User: Which surface of this plasmid stabilization protein from Mucilaginibacter does the minibinder cover?

Target: MAYTLRYAPTALETFDQVSRQLSERWGDVVVEKFKLRTVKVIEAIKESPFIYQSIASNLNVRKAFIHRNCSLFYEVGETTIEILFFWDNRQEPIL

Starting binder: SLEELERFMEEVRRSGGKNVSAFVEVIHLAAERREDEELFREVVEFLAEEAKKSSRFANLIRNFVKVFGESEEYPFAGRLAREVVRLLDQ

Co-folded model of the target and the binder:
Amino acid sequence: MAYTLRYAPTALETFDQVSRQLSERWGDVVVEKFKLRTVKVIEAIKESPFIYQSIASNLNVRKAFIHRNCSLFYEVGETTIEILFFWDNRQEPIL
Amino acid sequence: SLEELERFMEEVRRSGGKNVSAFVEVIHLAAERREDEELFREVVEFLAEEAKKSSRFANLIRNFVKVFGESEEYPFAGRLAREVVRLLDQ
């Protein structure tokens, strides 16, 4: 039984925001690697929705590392996988 | 800096919440001054006001709560998100 993959509008917007930040800070080579890793991570999620650890505060939400500086958050429902948003981990220790 | 924070807050307002980069910068700049409770309340009230004007921005905030809301890993983001939603739900 296959899950339907969906993207929250904010997933697309935060992907673009992270891509621009990486390009500005680290250059286009890093952005290309980020995009390639993102594709592989999403493919792994489609294949095995529970492959990455859930976050402690919400067992339905899972966190996949794209890069040590970027995480992808997604939610697994009954028949759907929803990509919620991307987040820059370096900024997180400030939070 | 507070000057940078104010600039990004204005960009969030001007864009109707569509400038996600500006929103992200507001969070990080506020976190740099996390001990400033007056600033925290000002930022929360600002974000709640903007989220009331835009369902797309409100949805971003609610997804933020879904991810960070009770997280030990993201305490400032979690607190900020919860407070914004509390004002939205009033």

Model: It covers a helix and the neighboring strands and loops. Binder helix 2 runs along target E13, Q17 and Q21 and reaches W87, helix 4 lies over the target aromatics F73, F85 and W87, and helix 5 meets the target's tail. All structures and outcomes here are computed predictions, with no assay behind them.

User: Round 1 combines H28->K and A31->E in helix 2 with E70->G in a loop. What happens?

Model: The set is predicted to be tolerated, with no real gain, so the starting design remains the current lead. Binder position 28 trades contact with target W87 for a hydrogen bond to D88's backbone, but brings a positive charge near target R90. Binder E31 loses alanine's contact with target I94, and position 70 only grazes target S57 either way. Gains and losses may cancel.

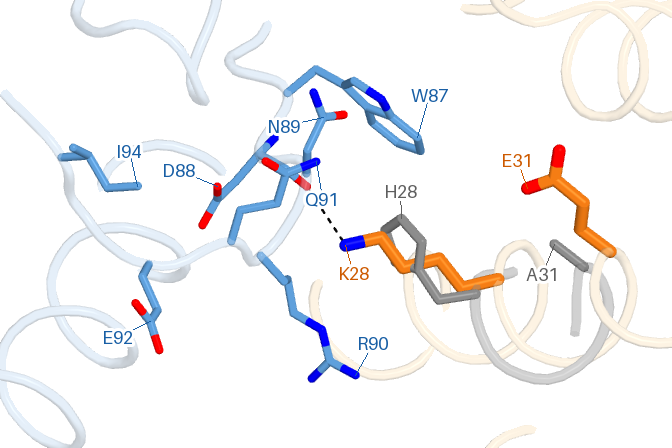
Binder H28->K and A31->E near target W87, D88, R90 and I94, with old side chains gray, new ones orange and target residues blue. Dashes in these pictures mark polar contacts in a single prediction; the text counts only contacts that most of the models share.

User: What does round 2 give, with V20->K in helix 2?

Model: It is predicted to bind worse and is dropped. Binder V20 rests against target E13. Lysine might seem a natural partner for that glutamate, but it yields no reliable placement of the binder. A compact, nonpolar side chain may fit better.

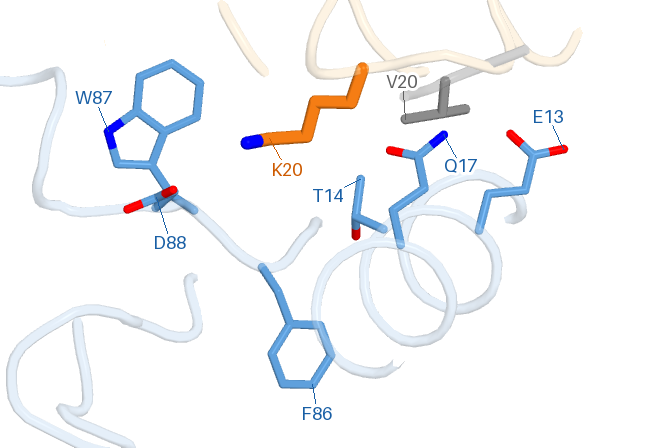
Binder V20->K with target E13, T14 and Q17.

User: And round 3, with A31->F, K66->I in helix 4 and E73->K in a loop?

Model: The modelled interface deteriorates sharply, and the set is discarded. Binder K66 and E73 originally form salt bridges with target E75 and K63, respectively, while A31 touches target I94. The new arrangement is uncertain. Removing one charge and reversing the other plausibly hurts, though no change is isolated.

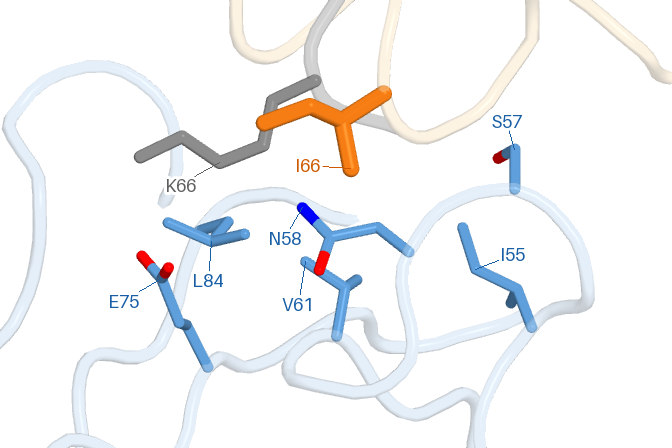
Binder K66->I with target V61, E75 and L84.

User: Round 4 makes N59->D in helix 4. How does it fare?

Model: It outperforms the start in silico and becomes the current lead. Neither side chain holds a contact with the target, so the cause is unclear. Elsewhere, binder E32 gains a hydrogen bond to target Q91, and binder Y74 and A77 engage target L95, while some aromatic packing against target F73 and F85 disappears.

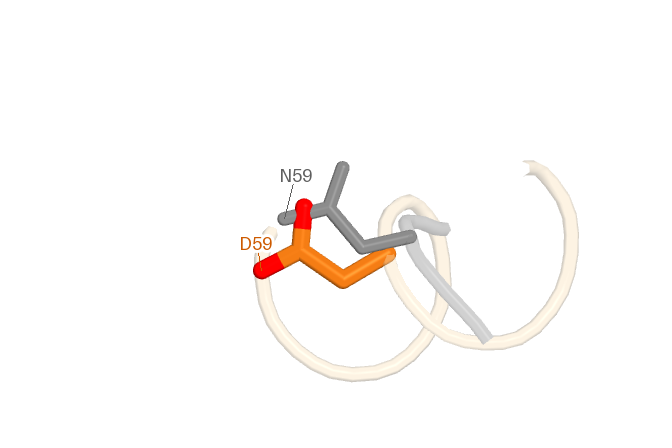
Binder N59->D, with no target residue near enough to draw.

User: What about the loop change E70->K in round 5?

Model: It is predicted to be harmless but no better, so the current lead stands. Binder E70 now leans on target L59, and lysine gives up that contact. With the opposite charge accepted too, the position looks peripheral.

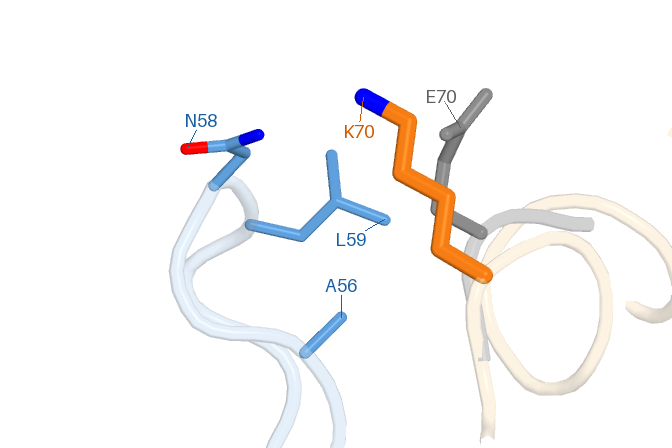
Binder E70->K near target A56, N58 and L59.

User: Round 6 tries K66->F. What is the result?

Model: It is predicted to be severely damaging and is not kept. Binder K66 lays its hydrocarbon stem against target V61 and L84 and pairs its charged tip with E75. With phenylalanine, no dependable complex emerges. A ring offers nonpolar surface but no charge, which suggests this site wants both.

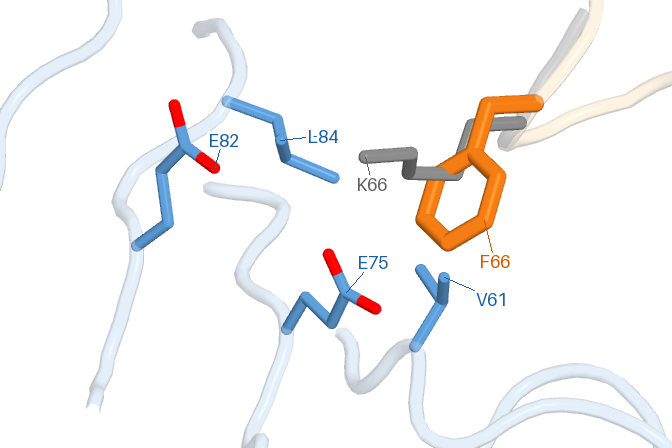
Binder K66->F with target V61, E75 and L84.

User: How does round 7 go, with R34->D in a loop, R56->A in helix 4 and F76->I in helix 5?

Model: The combination underperforms in silico and is set aside. Binder R56 loses its salt bridge to target E13, position 76 loses its packing and backbone hydrogen bond with target L95, and position 34 no longer brushes target I94. Binder I27 also leaves target W87. Any of these losses could contribute.

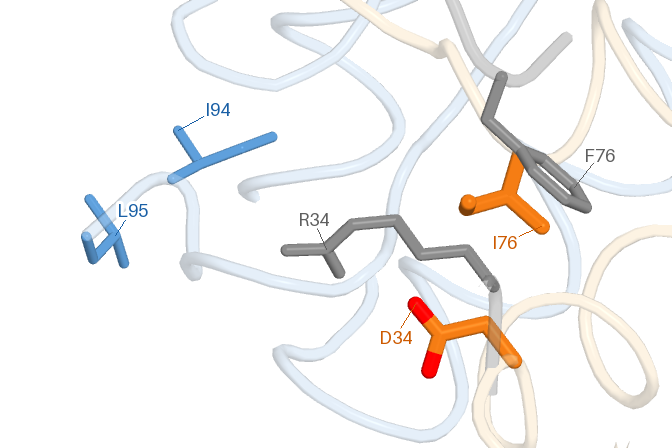
Binder F76->I and R34->D near target I94 and L95.

User: Round 8 brings N63->D in helix 4, Y74->F in a loop and A77->S in helix 5. What follows?

Model: This design is predicted to bind worse, so the current lead stays. Binder N63 hydrogen-bonds to target T10 and sits against F85, whereas aspartate hardly reaches either. Lacking tyrosine's hydroxyl, binder F74 loses hydrogen bonds to target K63 and E92, though it gains contact with W87 and N89. Binder position 77 swaps target L95 for a backbone hydrogen bond to E92. The lost polar contacts may outweigh the gains, but the changes cannot be separated.

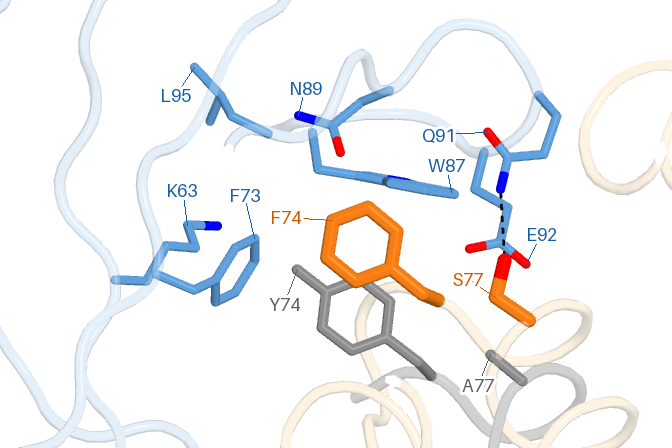
Binder Y74->F and A77->S with target K63, F73, W87, E92 and L95.

User: And E25->S in helix 2, R34->M and N63->Q in round 9?

Model: Together they are predicted to be very harmful, and none is retained. The binder's position becomes uncertain. Serine cannot reproduce binder E25's salt bridge to target R90, and the longer glutamine may not fit where binder N63 meets target T10 and F85. Binder R34 has little target contact to lose, but its share is unknown.

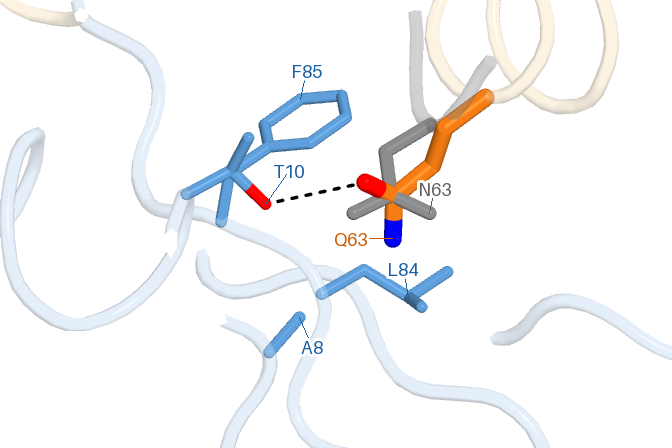
Binder N63->Q with target A8, T10, L84 and F85.

User: What does V67->I in helix 4 do in round 10?

Model: It underperforms the current lead in silico and is dropped. Binder V67 nestles against target F73 and F85. Isoleucine is only a methylene larger, yet gives no trustworthy bound structure, suggesting little spare room beside those rings.

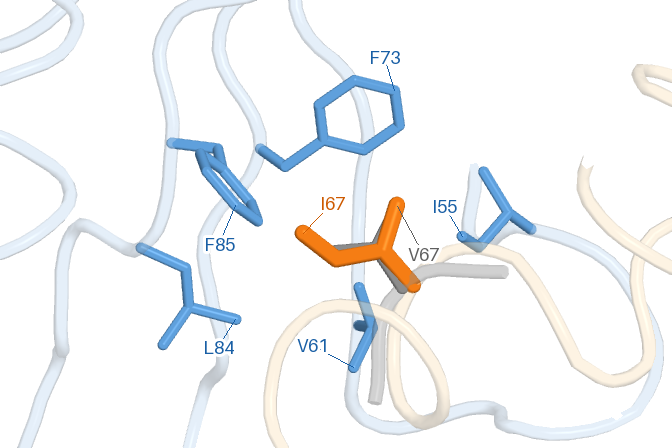
Binder V67->I with target V61, F73 and F85.

User: Round 11 is E25->D. How does that compare?

Model: The modelled interface deteriorates, so glutamate stays. Aspartate keeps the charge but loses the salt bridge to target R90, probably because it is too short. Binder S21 and V24 gain contacts with target Q17 and W87, while binder K66 and Y74 lose theirs with target V61 and F73.

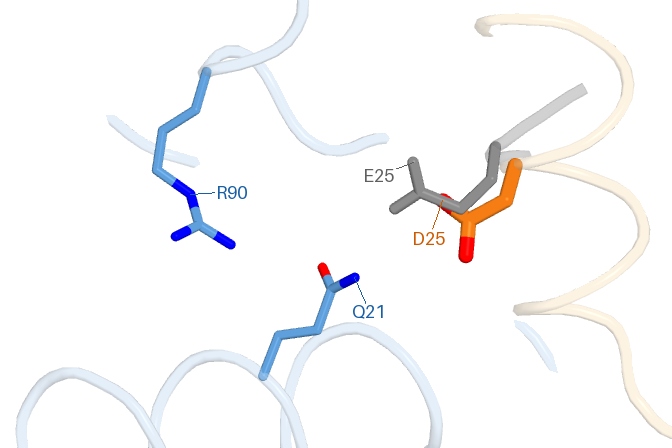
Binder E25->D with target Q21 and R90.

User: What about round 12, with K66->D, S71->W in a loop and A77->L?

Model: It is predicted to bind far worse and is discarded. No credible placement remains. Aspartate replaces the binder's partner for target E75 with a like charge, consistent with the earlier losses at position 66. Added bulk could also matter, both at binder S71, which has no lasting target contact, and at A77, which adjoins target L95.

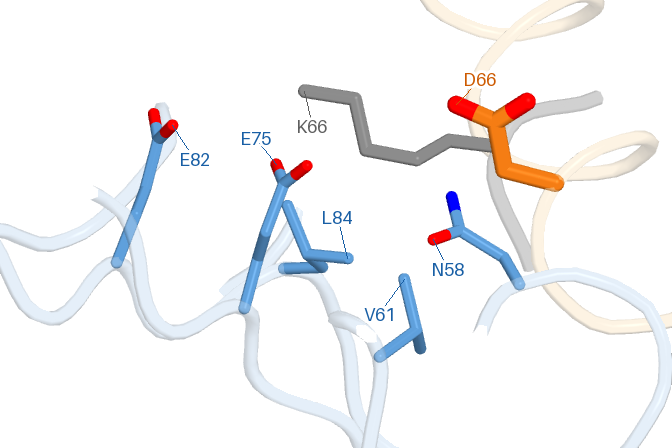
Binder K66->D with target V61, E75 and L84.

User: Round 13 makes A31->R. What happens?

Model: It is predicted to be advantageous and joins N59->D in the current lead. Where alanine touches target I94, arginine hydrogen-bonds to both the backbone and side chain of target N89. Binder H28 shifts from target Q91 toward D88 and N89, and binder V24 gains contact with target W87. A long hydrogen-bond donor seems to suit this polar loop.

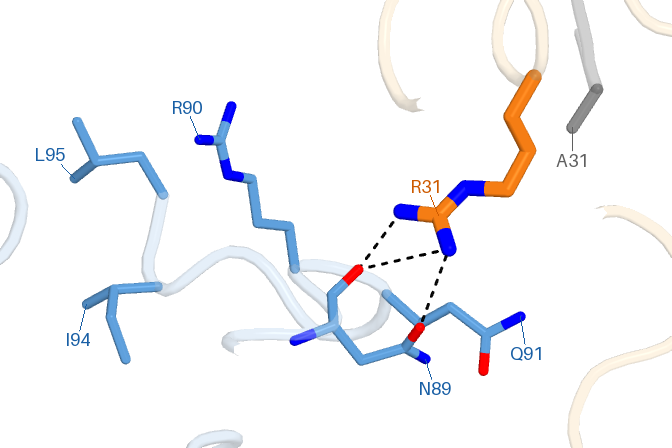
Binder A31->R with target N89, R90, Q91 and I94.

User: How does F64->L in helix 4 fare in round 14?

Model: It underperforms badly in silico and is not adopted. Binder F64 contacts target W87, and leucine contacts both W87 and F85, so the local picture does not explain the drop. Farther away, binder H28 loses its contacts with target W87, N89 and R90, which may be the cost in this design.

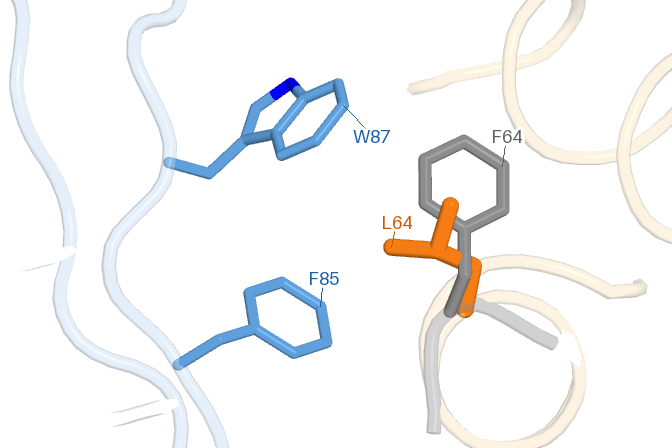
Binder F64->L with target F85 and W87.

User: Round 15 combines E45->R in helix 3, F64->L and A77->V. What is the outcome?

Model: The modelled interface improves greatly, and this becomes the current lead. Binder L64 again meets target F85 and W87. Binder A77 has no stable target contact by now, but valine presses against target W87 and makes a backbone hydrogen bond to E92. Binder V20 gains contact with target T10, and binder S21 and E25 with Q17. Position 45 stays clear of the target.

Since leucine alone is predicted to be harmful, its effect evidently depends on its companions. Valine may complete the packing around target W87, but a contribution from E45->R cannot be excluded.

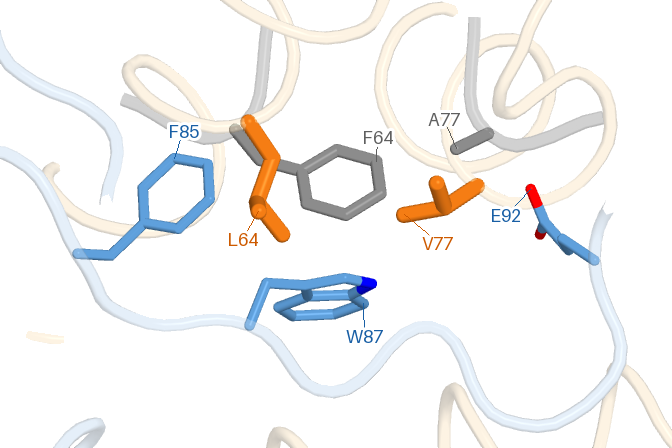
Binder F64->L and A77->V with target F85, W87 and E92.

User: And round 16, with E25->R plus P75->R and V77->I in helix 5?

Model: The set is predicted to be harmful and is left out. Binder R25 loses glutamate's salt bridge to target R90 and hydrogen bond to Q17, merely skimming Q17 and Q21. Binder I77 still touches target W87 but loses the bond to E92, while position 75 stays marginal. The charge reversal is a plausible cause, though it is not isolated.

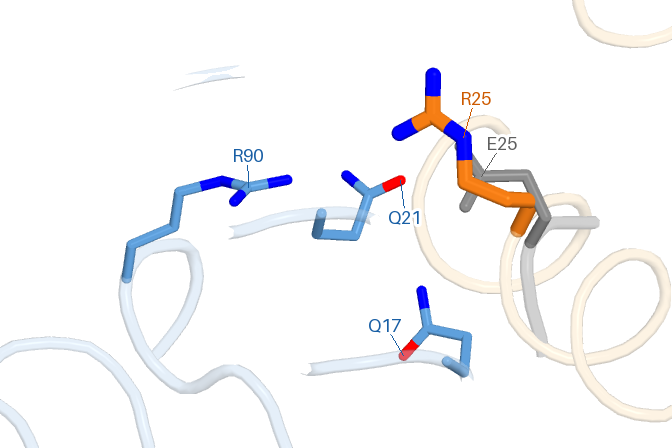
Binder E25->R with target Q17, Q21 and R90.

User: Which design is best overall?

Model: The round 15 design, which is predicted to bind far better than the start, with a confidently modelled interface. It carries A31->R, E45->R, N59->D, F64->L and A77->V.

Final binder: SLEELERFMEEVRRSGGKNVSAFVEVIHLARERREDEELFREVVRFLAEEAKKSSRFADLIRNLVKVFGESEEYPFVGRLAREVVRLLDQ

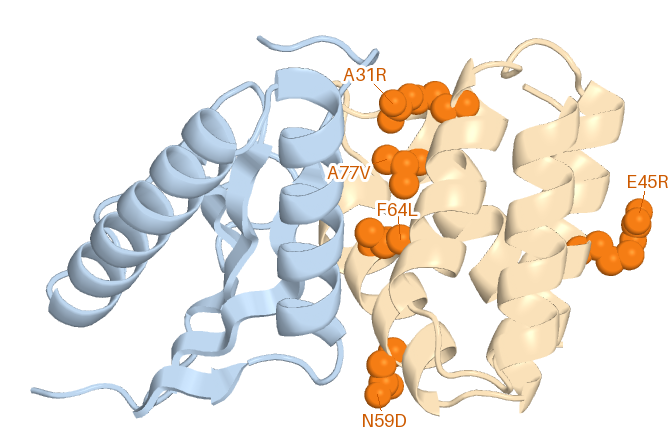
The whole final complex, with the target pale blue, the binder pale orange and side chains that differ from the start as orange spheres.

User: So what does this target want from a binder?

Model: The predictions favor a closely fitted nonpolar core over target F73, F85 and W87, supplied by binder V24, I27, L64, V67, F68 and V77, with H28 and Y74 alongside. Valine is preferred to isoleucine at binder position 67 and to lysine at 20, and leucine at 64 is favored only alongside R45 and V77.

Around that core, they favor complementary charges with enough reach: binder K66 for target E75, binder E25 for target R90 and, on evidence from combined changes, binder R56 for target E13 and binder E73 for target K63. Binder R31 supplies hydrogen bonding to target N89, and Y74 to target K63. Aspartate is favored at binder position 59 for unclear reasons, while 70 is permissive. The changes to avoid are those that remove, shorten or reverse the paired charges, or crowd the target's aromatic patch.